# Refining a nanobody against a cyanobacterial antitoxin

The target is the antitoxin component of a toxin-antitoxin system from Cyanophyceae.

Target sequence: MANKKYQSIKEIAQRFDLDKTDVKHLFGISESTQFRYEKQNPILKDAVVDRLERFNRITKLALELFEDEVETKRWLSTPKTALSGETPLMALATDAGAKKVEAMLYRAEYGMFG

Starting nanobody, numbered sequentially along the chain: EVQVVESGGGLVQPGGSLRLSCAASGFSSSADDIIWGWYRQAPGNQHERVAIIFSGGRTKYPDSVKGRFTISRDNAKNTGYLQMNSLKSEDTAVYYCAAWDTDPMLYRYWGQGTQVTVSS

Backbone model:
Amino acid sequence: MANKKYQSIKEIAQRFDLDKTDVKHLFGISESTQFRYEKQNPILKDAVVDRLERFNRITKLALELFEDEVETKRWLSTPKTALSGETPLMALATDAGAKKVEAMLYRAEYGMFG
Amino acid sequence: EVQVVESGGGLVQPGGSLRLSCAASGFSSSADDIIWGWYRQAPGNQHERVAIIFSGGRTKYPDSVKGRFTISRDNAKNTGYLQMNSLKSEDTAVYYCAAWDTDPMLYRYWGQGTQVTVSS
Repeated sequence: MANKKYQSIKEIAQRFDLDKTDVKHLFGISESTQFRYEKQNPILKDAVVDRLERFNRITKLALELFEDEVETKRWLSTPKTALSGETPLMALATDAGAKKVEAMLYRAEYGMFG
Repeated sequence: EVQVVESGGGLVQPGGSLRLSCAASGFSSSADDIIWGWYRQAPGNQHERVAIIFSGGRTKYPDSVKGRFTISRDNAKNTGYLQMNSLKSEDTAVYYCAAWDTDPMLYRYWGQGTQVTVSS
């Protein structure tokens, strides 16, 4: 089992410009708990680690597809009709949303040379 | 039906210039959301990306063409362009346009290719 600390969430939040509301949505950590965790840097609970690993796995797929961090972040933060107006980034808060985003990324390889 | 069609290829002398065009139609995305890329393939080689312009307007080029090739787009016409200057014999290849439809689904569509030959 990975020994992930809250620092891992801080790094993700900085990289993807996530505010406290986004962190609560994506990882299930209330804003008050985030405040305490900033000071304590505790080892994350398994449920939070599962969400973090899912987030990292799918955002890595997007980075590999675009081969550019700026464009990857733009795509992840742009509302998509296929997600009923939700951004791919926020859709990663649930397993169902993450599966949809993952499917979108795999389909991007279709149609090479016709 | 989505269509991507290249034009502007041909025979040119070393040091010359060509402008390739890529016309796209049938996309569901706004023209502003389309990402344009140009790739080339010489016989026996893998594809090489020679230019990309992202939906935000940022561009990237490999060192082999940087400073000589310029990608641009005209969103009103759903058209991407590749201006190729100071052409060398090693630029001889079939050039392919790729356009990404980024909404509702992320798809990359390829044209049929246009031959560019740089020869004396």

All structures, and all judgments of whether a change helps, harms or preserves binding, are computed rather than measured.

## Design 1: T102W and L106M

With T102W and L106M, predicted binding suffers, so the starting nanobody remains the baseline, the best design so far. In it, the backbone of T102 hydrogen-bonds to target K80, while L106 rests against target L65, F66, W75 and A108. The variant cannot be placed reliably, and either CDR3 substitution could be responsible.

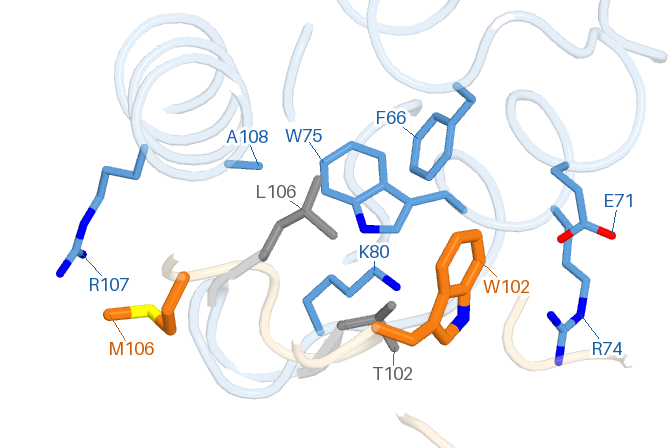
T102W and L106M near target F66, W75 and K80, with old side chains gray, new ones orange and target residues blue. The close-ups each come from a single predicted structure, whose polar contacts are dashed; only those that persist from model to model count as bonds in the text.

## Design 2: K60G and L106F

The expected effect of K60G and L106F is that binding gets neither stronger nor weaker, and the baseline stays. G60 gives up a salt bridge to target D68, while F106 lies against target L65, F66, M104 and L105 and makes backbone hydrogen bonds to target M104 and A108. Gains and losses may cancel.

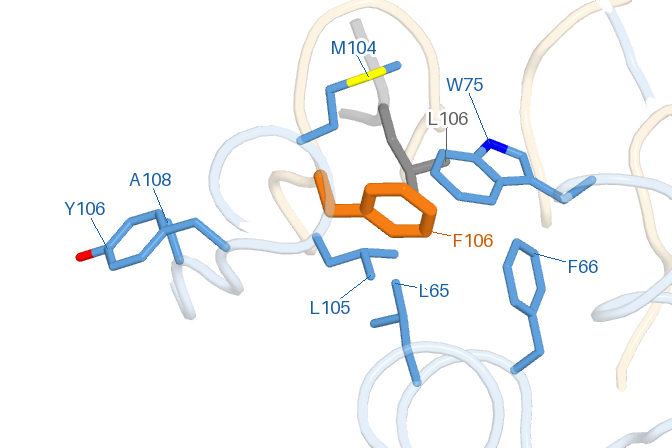
L106F among target L65, F66, W75, M104 and L105.

## Design 3: R58M

R58M is predicted to impair binding and is dropped. In CDR2, R58 forms a salt bridge with target D68 and touches target V70. Methionine is long but uncharged, so the lost charge is a plausible cause, though no dependable structure confirms it.

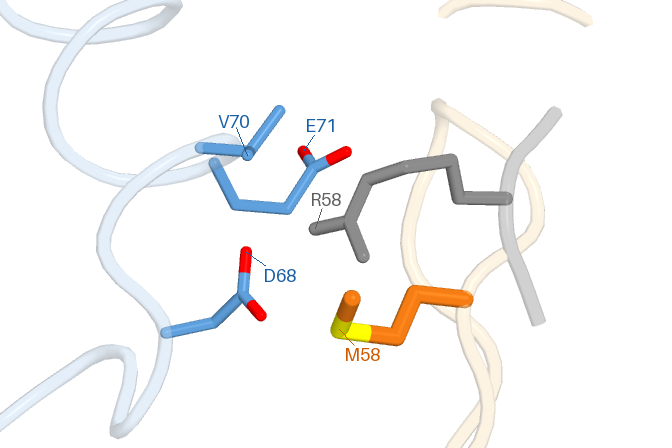
R58M beside target D68, V70 and E71.

## Design 4: F54N and Y107Q

As modelled, F54N and Y107Q render the binder less sticky toward the target, and neither is kept. Binder F54 covers target D68 and E71, whereas binder Y107 only grazes target R107. Losing the ring at 54 may matter more, but the effects are not separated and the new contacts are uncertain.

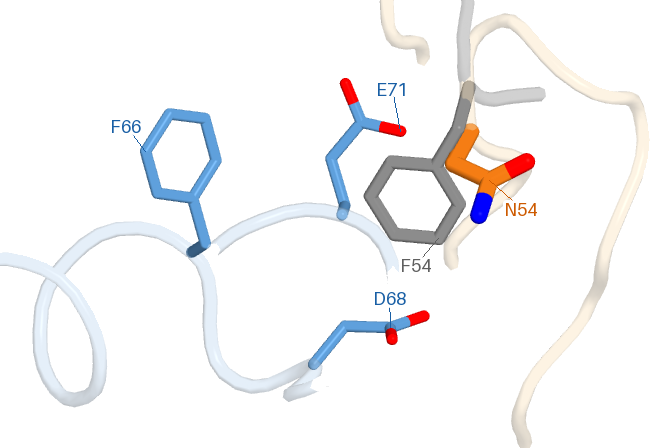
F54N near target F66, D68 and E71.

## Design 5: I35N and K60H

I35N and K60H are expected to make a looser binder than the baseline, which stands. In CDR1, I35 leans on target E71, while binder K60 pairs with target D68. The variant has no trustworthy pose. Since design 2 tolerates losing K60, suspicion falls somewhat more on the polar asparagine.

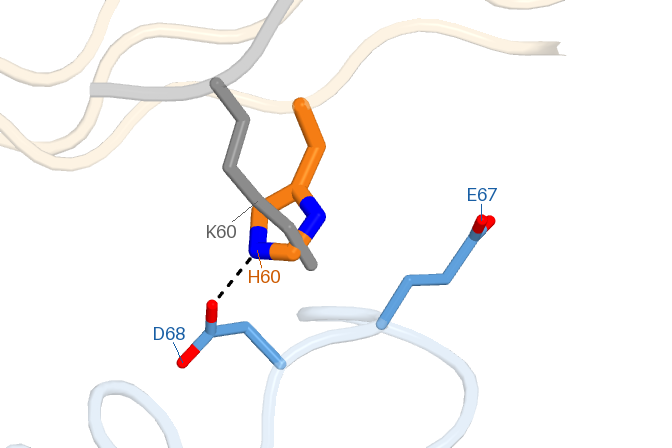
K60H beside target E67 and D68.

## Design 6: G56K and R58Y

For G56K and R58Y, computed binding suffers, and both are set aside. Binder G56 lies just within reach of target R74, where lysine could meet charge repulsion. Tyrosine at 58 cannot keep the salt bridge to target D68. Without a settled structure, both explanations remain inferences.

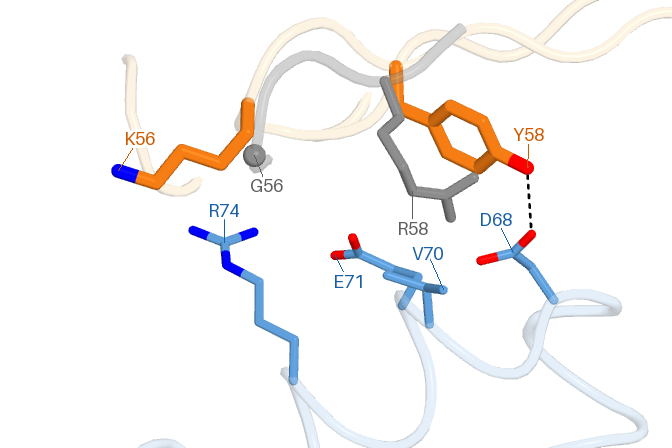
G56K and R58Y near target D68, V70, E71 and R74.

## Design 7: P104A and R108E

The predicted effect of P104A and R108E is stronger binding, and this design becomes the baseline. Like the proline before it, binder A104 only brushes target A82 and M104. Binder position 108 trades a salt bridge with target E109 for contact with target G111.

The pose also shifts. Binder Y39 now hydrogen-bonds to the backbone of target M112 and binder W100 packs against that residue, while binder L106 leaves target L65 and F66. Removing proline may let CDR3 settle differently, but neither substitution is tested alone.

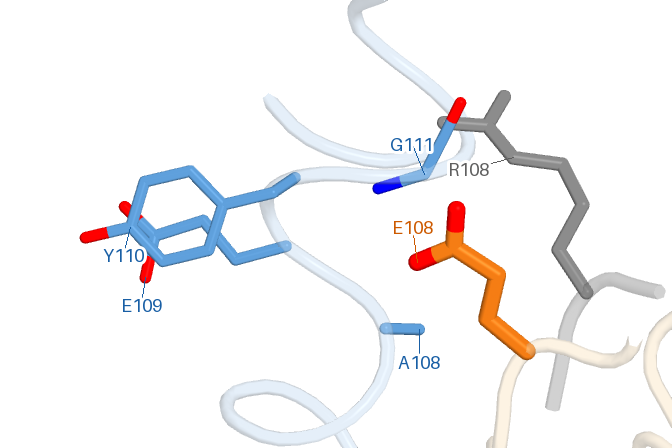
R108E beside target E109, Y110 and G111.

## Design 8: I35R and F54Y

I35R and F54Y are predicted to impair binding severely, so the baseline holds. Both original side chains touch target F66, and binder F54 also meets target D68 and E71. No convincing complex emerges. A long, charged arginine may suit the aromatic neighbor poorly, though this pair alone cannot assign blame.

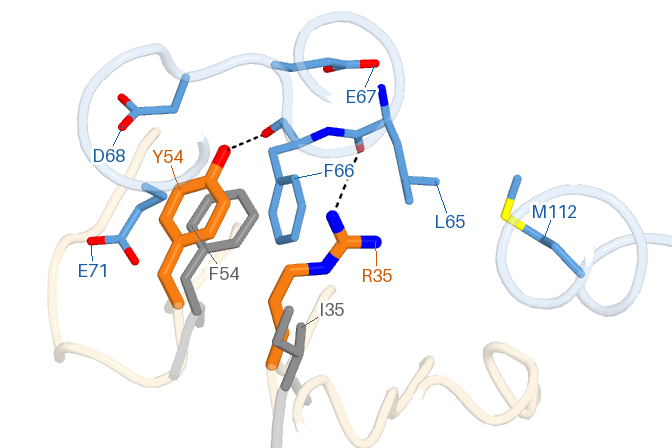
I35R and F54Y near target F66, D68, E71 and M112.

## Design 9: G56S and L106F

In the model, G56S and L106F leave the binder about as sticky as before, and neither is adopted. S56 adds a hydrogen bond to target E71. F106 keeps leucine's contacts with target W75 and A108 and also reaches target M104 and M112. Extra contacts evidently need not improve a design.

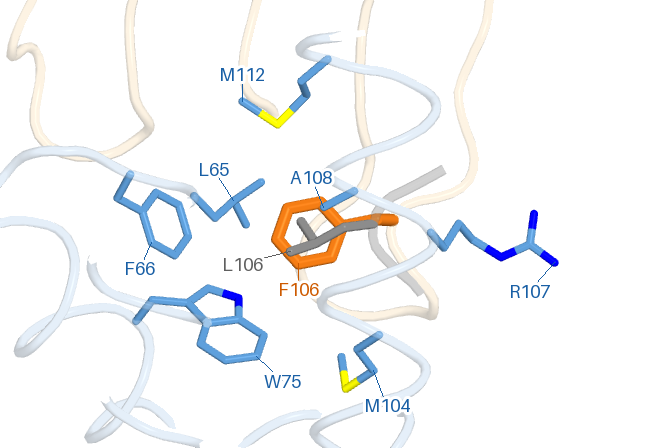
L106F among target W75, M104, A108 and M112.

## Design 10: D103L and Y107M

D103L and Y107M are expected to make a far looser binder and are discarded. Binder D103 hydrogen-bonds to target T81 and A82, while binder Y107 lies against target R107. Leucine cannot reproduce aspartate's side-chain bonds to T81, which may explain the loss, although the new arrangement is unresolved and Y107M could contribute.

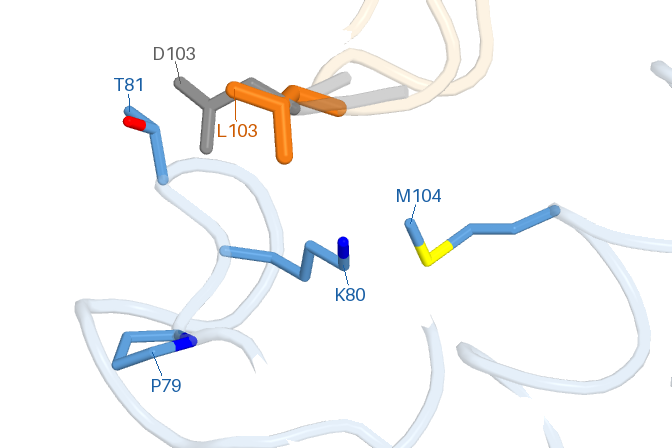
D103L near target P79, K80 and T81.

## Design 11: T102W

With T102W alone, predicted binding suffers greatly, and threonine stays. In the current baseline, the backbone of T102 hydrogen-bonds to target W75. The variant cannot be positioned with confidence, but a bulky indole may keep the loop from approaching so closely.

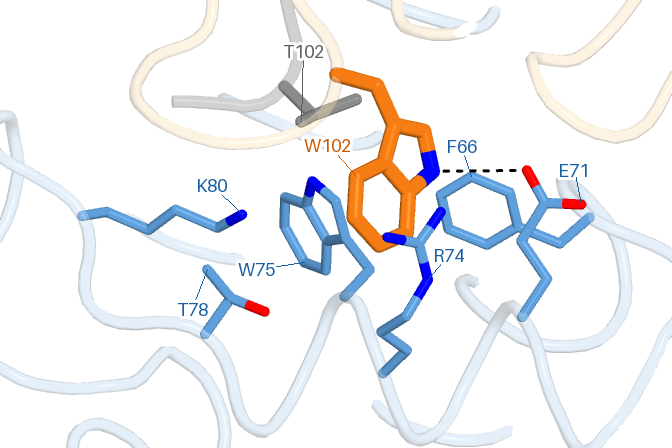
T102W near target R74, W75, T78 and K80.

## Design 12: M105Y and L106Q

The computed effect of M105Y and L106Q is little change in binding, leaving the baseline in place. Binder M105 touches target M104. Tyrosine there also reaches target A82 and A103 and hydrogen-bonds to target R107. Meanwhile, Q106 loses leucine's hold on target W75 and A108, so one substitution may offset the other.

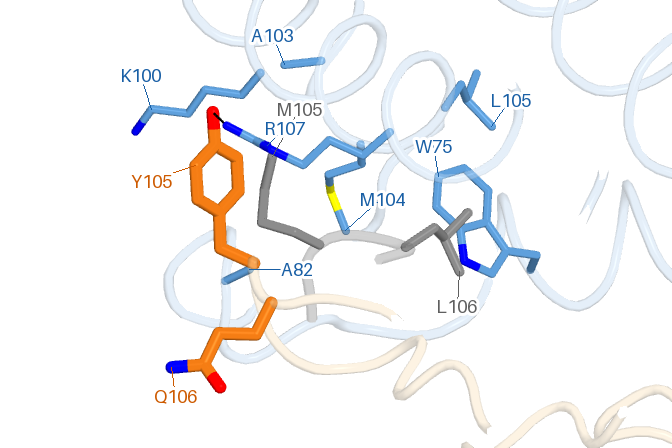
M105Y and L106Q near target W75, A82, M104 and R107.

## Design 13: G56N

G56N is predicted to impair binding sharply and is rejected. Binder G56 only skims target E71 and R74, and the asparagine variant yields no reliable geometry. Because serine is tolerated in design 9, this turn may have room only for small residues.

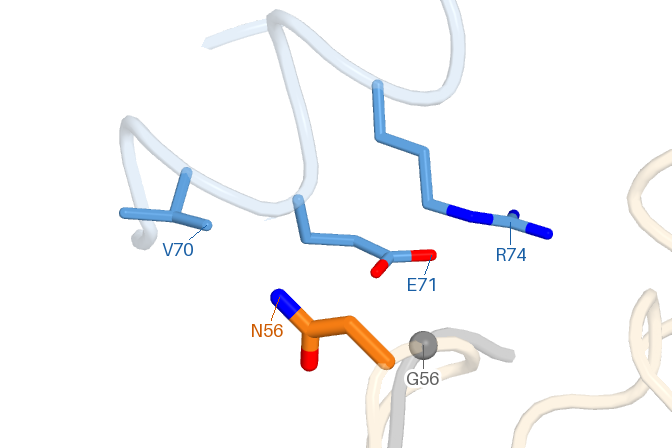
G56N beside target V70, E71 and R74.

## Design 14: T102V

As computed, T102V renders the binder much less sticky, so it is not kept. Valine resembles threonine in shape but lacks its hydroxyl, suggesting that this group matters beyond size. The contacts do not show why: T102 bonds to target W75 through its backbone, and valine's placement is uncertain.

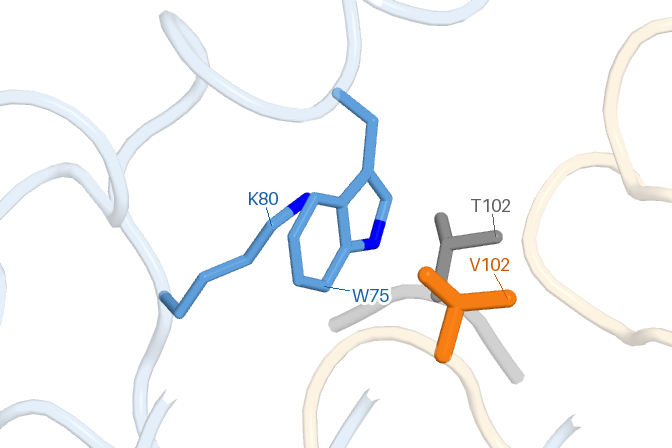
T102V near target W75 and K80.

## Design 15: R58P and L106V

R58P and L106V are expected to make a looser binder than the baseline, and both are dropped. Proline removes the charge that pairs with target D68 and constrains the backbone. Valine has less reach than leucine toward target W75 and A108. Either could hurt, and no clear pose distinguishes them.

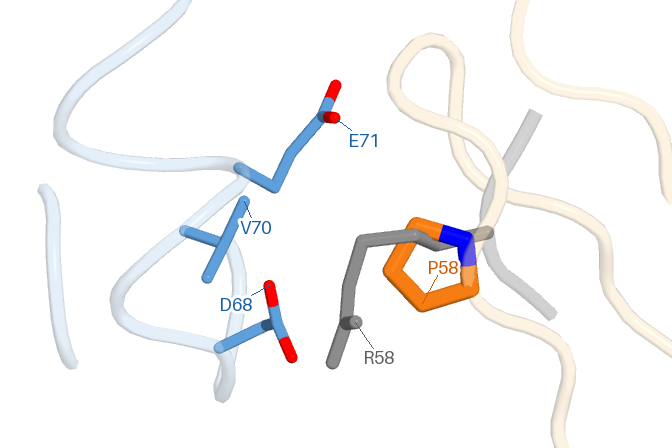
R58P beside target D68, V70 and E71.

## Design 16: F54Y

With F54Y alone, predicted binding improves, giving a new baseline. Tyrosine preserves the ring's contacts with target F66, D68 and E71 and adds a hydrogen bond to the F66 backbone, a plausible source of the gain. The backbone of binder S55 also bonds to target E71. This result points to I35R as the liability in design 8.

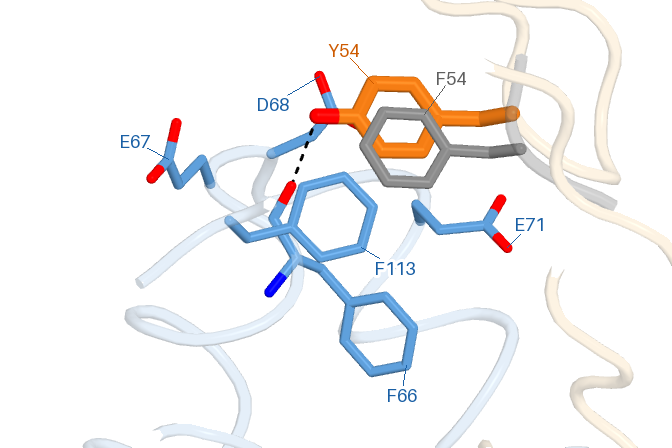
F54Y among target F66, D68, E71 and F113.

## Design 17: W100L and E108R

The expected effect of W100L and E108R is stronger binding, and both are carried forward. The smaller L100 still touches target M112 and F113. Binder E108 has only glancing contact with target Y110 and M112, and the restored arginine finds no lasting partner.

Elsewhere, binder M105 gains target F66 and W75, and the backbone of binder A104 bonds to target R107, while binder Y54 stops packing against target F66. CDR3 may fit better around leucine, though the substitutions cannot be credited separately.

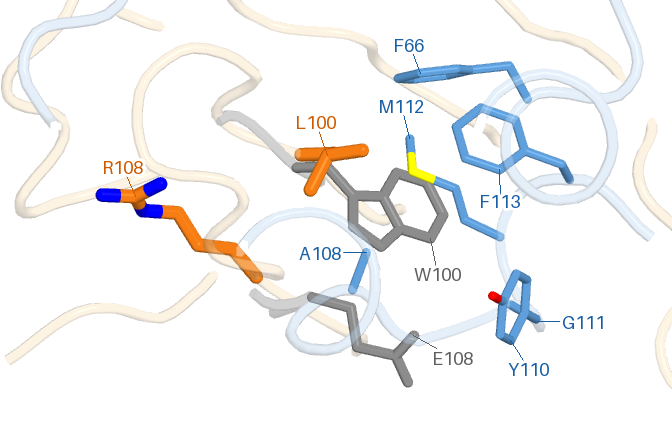
W100L and E108R near target Y110, M112 and F113.

## The resulting nanobody

Design 17 is the best overall, with far better predicted binding than the start and a confidently modelled interface. It carries F54Y, W100L and P104A, with position 108 back to arginine.

Final sequence: EVQVVESGGGLVQPGGSLRLSCAASGFSSSADDIIWGWYRQAPGNQHERVAIIYSGGRTKYPDSVKGRFTISRDNAKNTGYLQMNSLKSEDTAVYYCAALDTDAMLYRYWGQGTQVTVSS

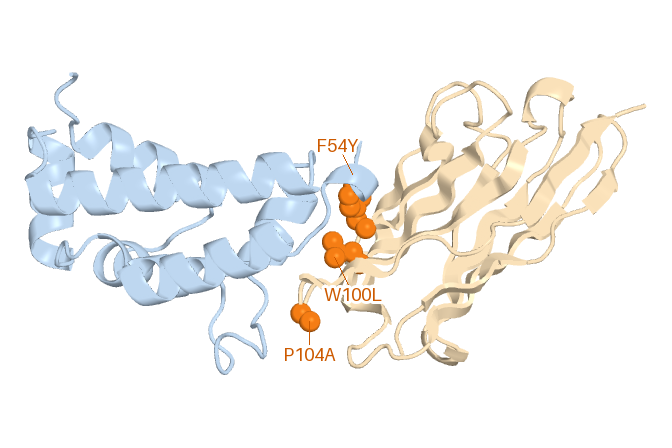
The whole final complex, with the target pale blue, the binder pale orange and side chains that differ from the start as orange spheres.

## What this target wants from a binder

The predictions favor nonpolar side chains against target F66, W75, M104, M112 and F113, supplied by binder I35, I52, L100 and M105. Framework residues Y39 and R49 add hydrogen bonds to the backbone of target M112 and F113.

Around the acidic target residues D68 and E71, they favor a CDR2 with tyrosine at 54, a hydrogen-bonding serine at 55, a small residue at 56 and arginine at 58. Binder K60 also pairs with target D68 but appears more dispensable.

In CDR3, they favor polar T102 and D103 facing target W75, K80 and T81, followed by alanine at binder position 104, although that substitution is never isolated. Binder positions 105, 106 and 108 tolerate some variation in paired substitutions.

The clearest choices to avoid are arginine at binder position 35, asparagine at 56, loss of the charge at 58, and tryptophan or valine at 102. Replacing D103 and Y107 together is also strongly disfavored.